Student: The target is an Immunity protein 30 domain-containing protein from Clostridium: MNNGVFVKNCKNMSLKLFEVMEIEFEDSTEFDRQMLAMFSFGMISAYGMEEKVAVDVVSVTTEYVLIKVFKYSKEQAKTFLKLLINSTKKEQNPTYYRIIHEGIEMYYEYAKDECDKMFDRIMKMYLAFKKK
The starting binder is a nanobody: QVQLQESGGGLVQPGGSLRLSCAASGFISREDLLSWVRQAPGEGREWVSSIVPRNDSTFYAKSVKGRFTIARDNVKNTLYLLMDSLKSDDTAVYYCAKQSRPMSDEVDSWGQGTQVTVSS

The predicted pose of the binder on its target:
Amino acid sequence: MNNGVFVKNCKNMSLKLFEVMEIEFEDSTEFDRQMLAMFSFGMISAYGMEEKVAVDVVSVTTEYVLIKVFKYSKEQAKTFLKLLINSTKKEQNPTYYRIIHEGIEMYYEYAKDECDKMFDRIMKMYLAFKKK
Amino acid sequence: QVQLQESGGGLVQPGGSLRLSCAASGFISREDLLSWVRQAPGEGREWVSSIVPRNDSTFYAKSVKGRFTIARDNVKNTLYLLMDSLKSDDTAVYYCAKQSRPMSDEVDSWGQGTQVTVSS
Repeated sequence: MNNGVFVKNCKNMSLKLFEVMEIEFEDSTEFDRQMLAMFSFGMISAYGMEEKVAVDVVSVTTEYVLIKVFKYSKEQAKTFLKLLINSTKKEQNPTYYRIIHEGIEMYYEYAKDECDKMFDRIMKMYLAFKKK
Repeated sequence: QVQLQESGGGLVQPGGSLRLSCAASGFISREDLLSWVRQAPGEGREWVSSIVPRNDSTFYAKSVKGRFTIARDNVKNTLYLLMDSLKSDDTAVYYCAKQSRPMSDEVDSWGQGTQVTVSS
């Protein structure tokens, strides 16, 4: 797959999360954005594996999405990307690990246009980890 | 705005059942999140269950999953919590809550609470 096409598709896939949740970026909290970004990393990783995209391209694409979709600064995106990569190991951060793996599963729901299943998966994680 | 009023609490023995009701006065949007939250003596508030009018999806805390059922009656504008297999650990004041957005930290409305006591 062409890397430019991969990047474009990952950006659109990540933007879809705001559409699925029916929220505007401006109305989202930092907790919301971090949670959706972890789902995005999971989906980008699953898509990259399916399309046999190189790992470094997946990483650069994730950083781009963190900046362009989630509006992190360049420095914030680099720091968050390191955290995301480290959190692919359960021992490092069980909470982030769980959300990233939910993102891996959600890629297949996205690919089938199963928006209600995507919504339910995001809500499950939000309610599990949001203090009330 | 929307006013919430709980009822149905009381004293019940372990293994018993109760049905809590929360009557809403005012409009419930499809974008709302409706929840039951409980508070045991000397503890913080604990999320119990939620339902989303958008698609009627239901969500449960691990501590109550399989024992509690959340439901909504659109005609009566009422939220329910059906509690089965009650344990002493379920003793708490139960509140219903409305949020305008599922992913918001801000609760728009709280009910007054209803006491549930599980004791032999």
Where do they meet?

Tutor: On a mostly helical site. The target's Met21, Phe119, Met123, Tyr126 and Leu127 offer hydrophobic surface, alongside acidic Glu22, Asp27 and Asp120 and basic Lys130. Numbering is sequential along each chain, not an antibody scheme. All structures and binding effects here are computed predictions, not experimental measurements.

Student: What does P102V+M103L do in the binder's CDR3?

Tutor: Pro102 rests on target Met123, and Met103 on Met21, Asp32 and Tyr126; their backbones hydrogen-bond to Tyr126 and Lys130, respectively. The pair is predicted to be harmless but no improvement, so the start remains the parent. Val102 only grazes target Met21, and Leu103 Thr29 and Asp32. Salt bridges to target Asp27 and Lys130 disappear, perhaps offset by a new hydrogen bond from binder Gln99 to Lys130.

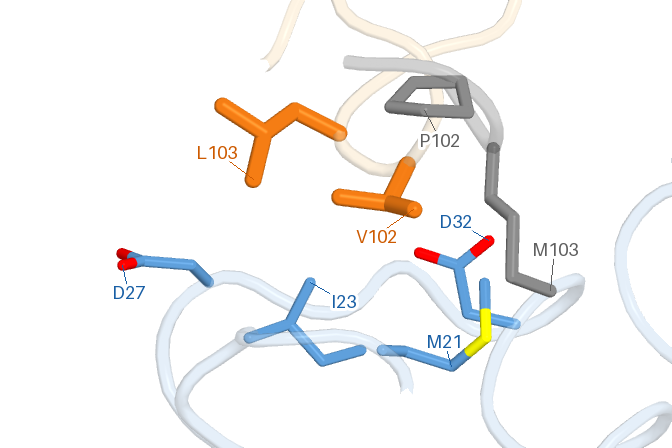
P102V+M103L near target Met21, Ile23, Asp27 and Asp32, with old side chains gray, new ones orange and target residues blue. Throughout, dashed lines are the polar contacts of just the one model drawn; the text goes by what most predictions agree on, which may be fewer bonds.

Student: And R30F+N55I+D105N?

Tutor: Binder Arg30 and Asp105 form salt bridges with target Glu22 and Lys130, while Asn55 touches Phe119 and hydrogen-bonds to Asp120. The predicted loss is large. The variant cannot be placed reliably, so its contacts are unknown, but removing three polar partners of charged residues is a plausible cause.

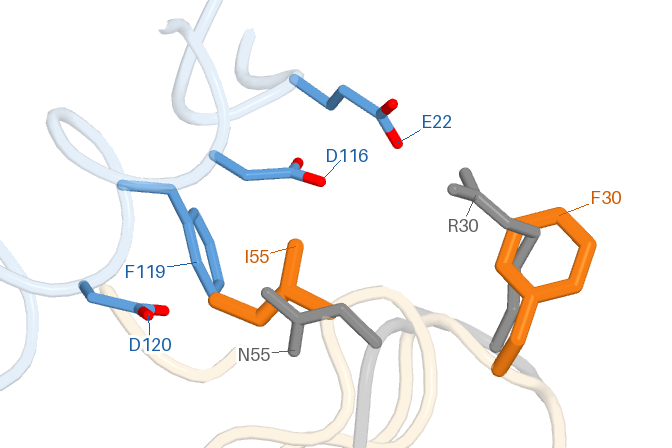
R30F and N55I beside target Glu22, Asp116, Phe119 and Asp120.

Student: What about F59M+D105G?

Tutor: Phe59, in CDR2, lies against target Asp120, Met123, Lys124 and Leu127, and Asp105 pairs with Lys130. This variant is predicted to bind much more weakly, with an uncertain pose. Flexible methionine may replace the flat ring poorly, and glycine removes a charge and may loosen CDR3.

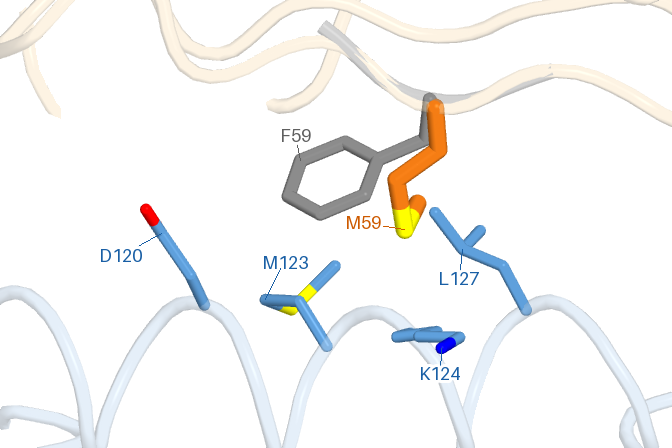
F59M among target Asp120, Met123, Lys124 and Leu127.

Student: How does R30K+S57T fare?

Tutor: Arg30 pairs with target Glu22, and Ser57 hydrogen-bonds to Asp120. Together the mutations are predicted to be very harmful, and no clear binding mode emerges. The charge and hydroxyl survive, so lysine's shorter reach or threonine's extra methyl may matter.

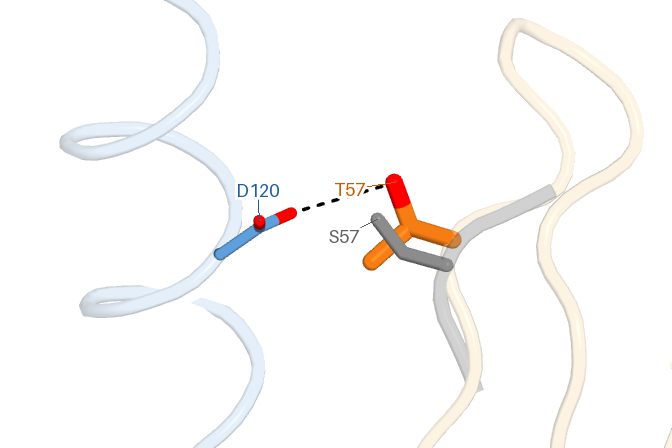
S57T beside target Asp120.

Student: And R30G+S50A+R101N?

Tutor: Arg30 and Arg101 bridge to target Glu22 and Asp27, and Ser50 touches Leu127. There is a large predicted loss, without a dependable structure. Removing two positive charges facing acidic residues could explain it, though no mutation is isolated.

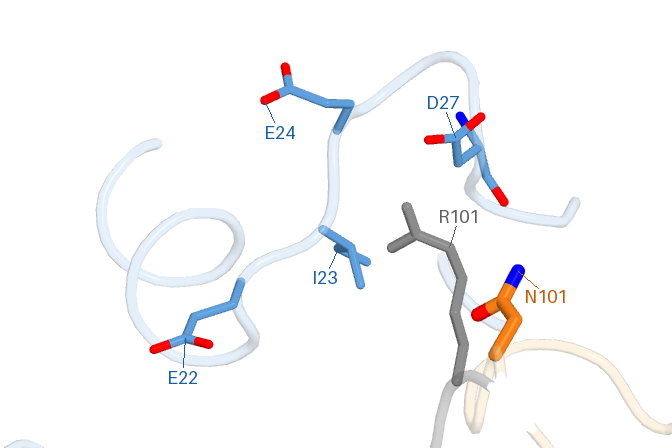
R101N near target Glu22, Ile23, Glu24 and Asp27.

Student: What happens with R30P+S50R?

Tutor: These binder positions meet target Glu22 and Leu127. The variant is predicted to bind far more weakly, and its placement is unresolved. Proline cannot make the salt bridge, and a long, charged arginine probably fits badly against leucine.

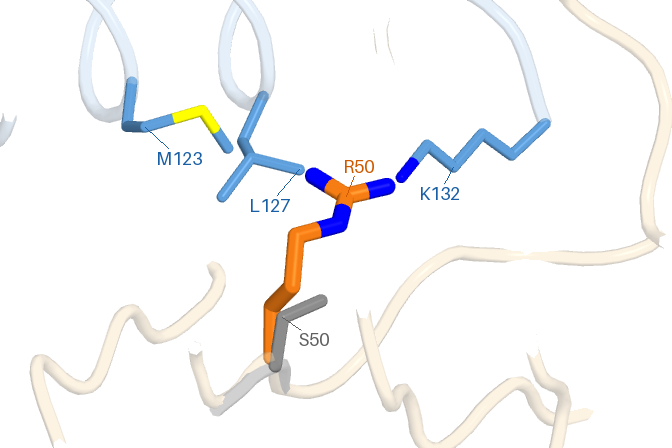
S50R near target Met123, Leu127 and Lys132.

Student: And R54H+N55M+M103F?

Tutor: Arg54 hydrogen-bonds to the target's Val20 backbone, pairs with Glu22 and leans on Phe119. Asn55 meets target Phe119 and Asp120, and Met103 meets Met21, Asp32 and Tyr126. This set is predicted to be very harmful. With no trustworthy pose, the reasons are guesses: histidine lacks arginine's reach, methionine lacks asparagine's hydrogen-bond donor, and phenylalanine may crowd its neighbours.

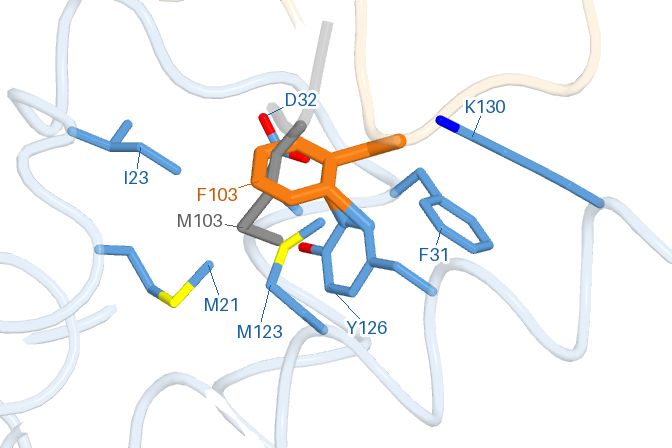
M103F among target Met21, Asp32, Tyr126 and Lys130.

Student: What does S57N do alone?

Tutor: Ser57 makes the hydrogen bond to target Asp120. Changing it brings a large predicted loss and leaves the complex ill-defined. Asparagine and the earlier threonine can both hydrogen-bond, but both are larger, suggesting that this spot needs serine's small size.

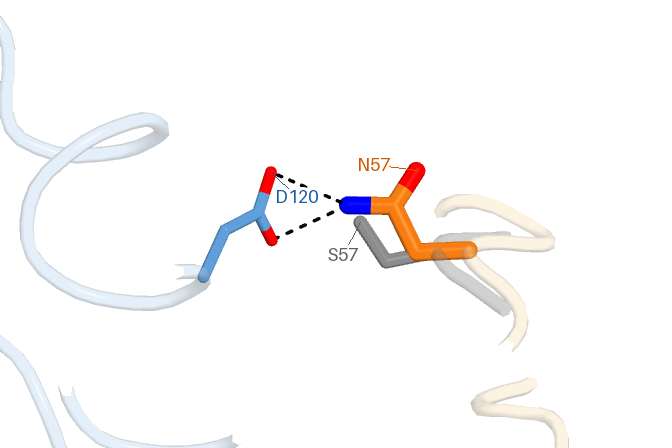
S57N beside target Asp120.

Student: How about S50F+R54L+D105N?

Tutor: Ser50 touches target Leu127, Arg54 engages Val20, Glu22 and Phe119, and Asp105 pairs with Lys130. The variant is predicted to bind much more weakly, with no reliable contacts to inspect. Neither salt bridge can persist, and phenylalanine may be too bulky.

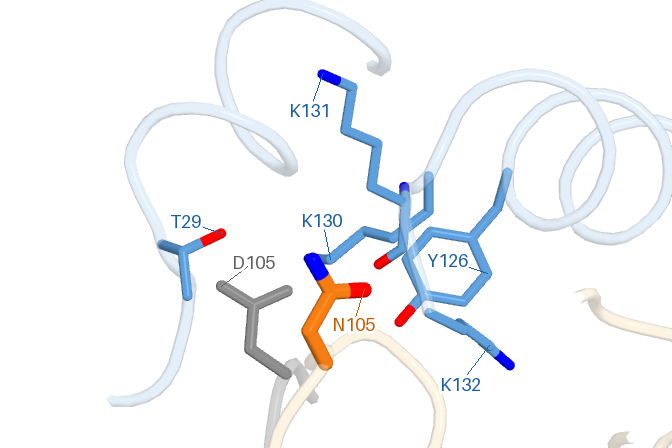
D105N near target Tyr126, Lys130 and Lys131.

Student: And V52A?

Tutor: Val52, in CDR2, sits against target Phe119. The mutation is predicted to be harmful, though less severely, and the pose is uncertain. In this parent, trimming the side chain may cost useful packing.

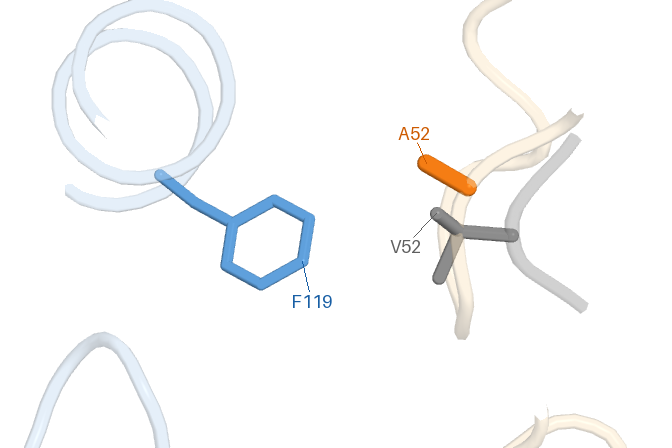
V52A beside target Phe119.

Student: What about E31L+D32S in CDR1?

Tutor: Binder Glu31 sits close to target Glu22, acid against acid, while binder Asp32 has no lasting contact. This variant is predicted to bind more tightly and becomes the parent. Leu31 now rests on Glu22, while Ser32 stays unengaged. Binder Arg101 trades its salt bridge with target Asp27 for a hydrogen bond to that residue's backbone, and Pro102 loses its bond to Tyr126. Replacing repulsion with packing is the likely benefit, although D32S may contribute.

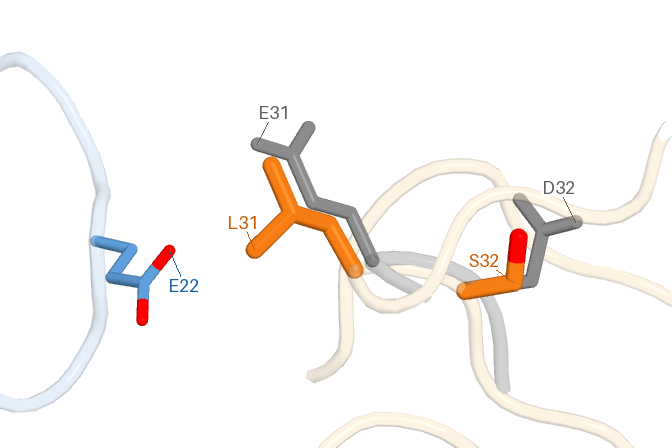
E31L+D32S with target Glu22.

Student: What does V52A do on this parent?

Tutor: Val52 again touches target Phe119. This time there is a predicted gain, and the mutation is carried forward. Ala52 still reaches Phe119, while binder Arg54 loses its salt bridge to Glu22. Those contacts do not explain the gain. Since the parents differ only by E31L+D32S, the preferred size here appears to depend on CDR1.

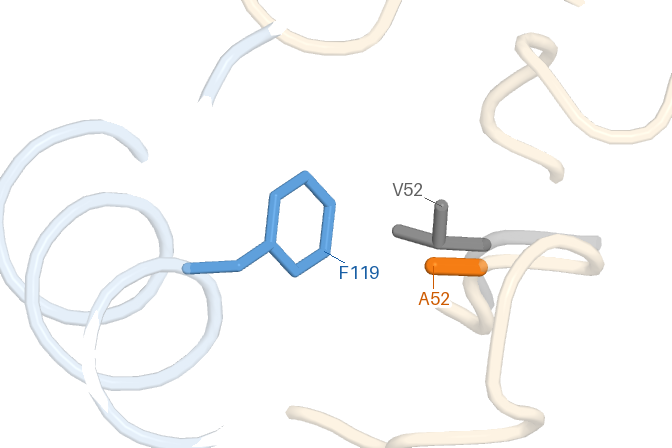
V52A next to target Phe119.

Student: And S50Y+R54W?

Tutor: Ser50 now only brushes target Leu127. Arg54 bonds to the Val20 backbone, pairs with Asp116 and lies on Phe119. The predicted loss is large, with no convincing placement. Tryptophan cannot supply arginine's charge, and either ring may be hard to accommodate.

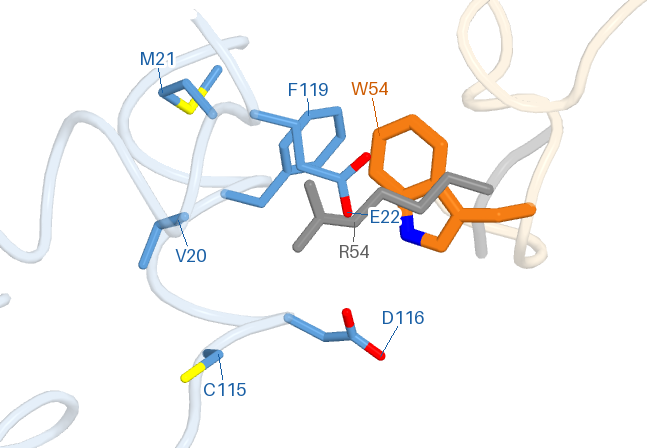
R54W among target Val20, Glu22, Asp116 and Phe119.

Student: How does R54S+D105A fare?

Tutor: Arg54 has those same contacts, and Asp105 pairs with target Lys130. The mutations are predicted to be very harmful, leaving the binding geometry unclear. Both remove a charge that complements the target, which probably accounts for the loss.

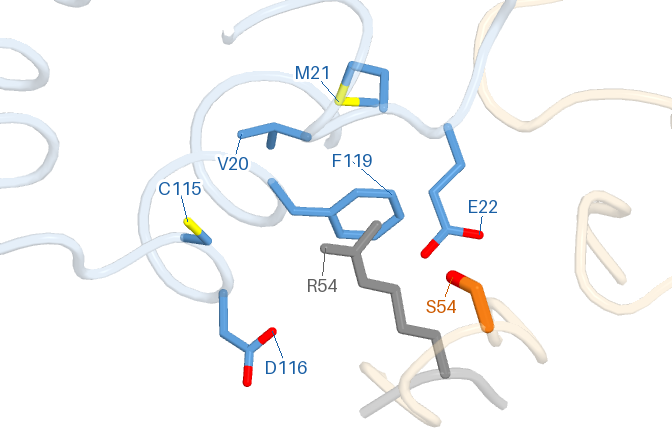
R54S among target Val20, Glu22, Asp116 and Phe119.

Student: And P53V+Q99Y+D108E?

Tutor: Pro53 in CDR2 and Gln99 and Asp108 in CDR3 make no consistent target contact. The set is predicted to be helpful and is kept. Tyr99 lies against target Lys131, Val53 and Glu108 remain unengaged, and binder Arg54 regains its salt bridge to Glu22. Tyrosine's ring may suit the lysine's hydrocarbon stem, and replacing proline may let the adjacent Arg54 shift, but these effects cannot be separated.

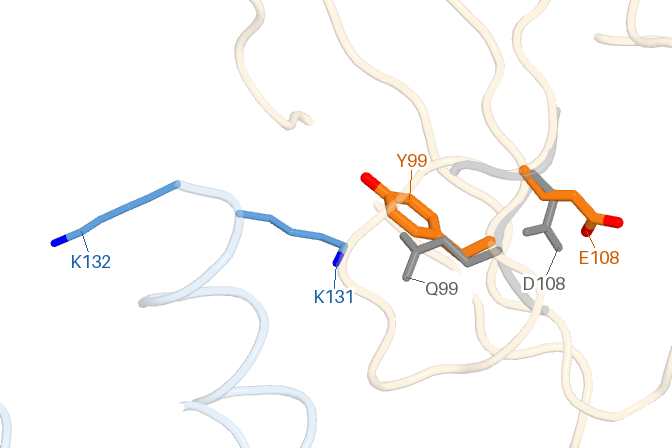
Q99Y and D108E near target Lys131 and Lys132.

Student: Which design is best overall?

Tutor: The one carrying E31L+D32S+V52A+P53V+Q99Y+D108E. It is predicted to bind far more tightly than the start, with a confidently modelled interface. Its sequence is: QVQLQESGGGLVQPGGSLRLSCAASGFISRLSLLSWVRQAPGEGREWVSSIAVRNDSTFYAKSVKGRFTIARDNVKNTLYLLMDSLKSDDTAVYYCAKYSRPMSDEVESWGQGTQVTVSS

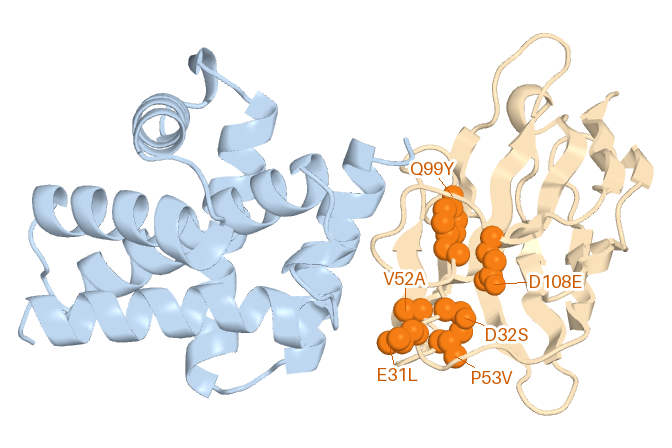
The final complex, with the target pale blue, the binder pale orange and side chains that differ from the start as orange spheres.

Student: So what does this target want from a binder?

Tutor: The predictions favor hydrophobic cover surrounded by matched polar partners. Binder Leu33, Trp47, Ala52, Phe59, Pro102 and Met103 cover target Met21, Phe119, Met123, Tyr126 and Leu127. Binder Arg30 and Arg54 meet target Glu22, with Arg54 also reaching Asp116. Binder Asn55 and the small Ser57 hydrogen-bond to Asp120, and binder Asp105 pairs with Lys130. Predicted gains accompany a nonpolar residue at binder position 31 and an aromatic one at 99, while alanine at 52 helps only after the CDR1 changes.

The predictions argue against placing an acid beside target Glu22 or enlarging binder Ser57. Every variant replacing binder Arg30, Ser50, Arg54, Asn55, Phe59, Arg101 or Asp105 also shows a large predicted loss. None of those is changed alone, so their individual importance is uncertain, but the predictions favor keeping them.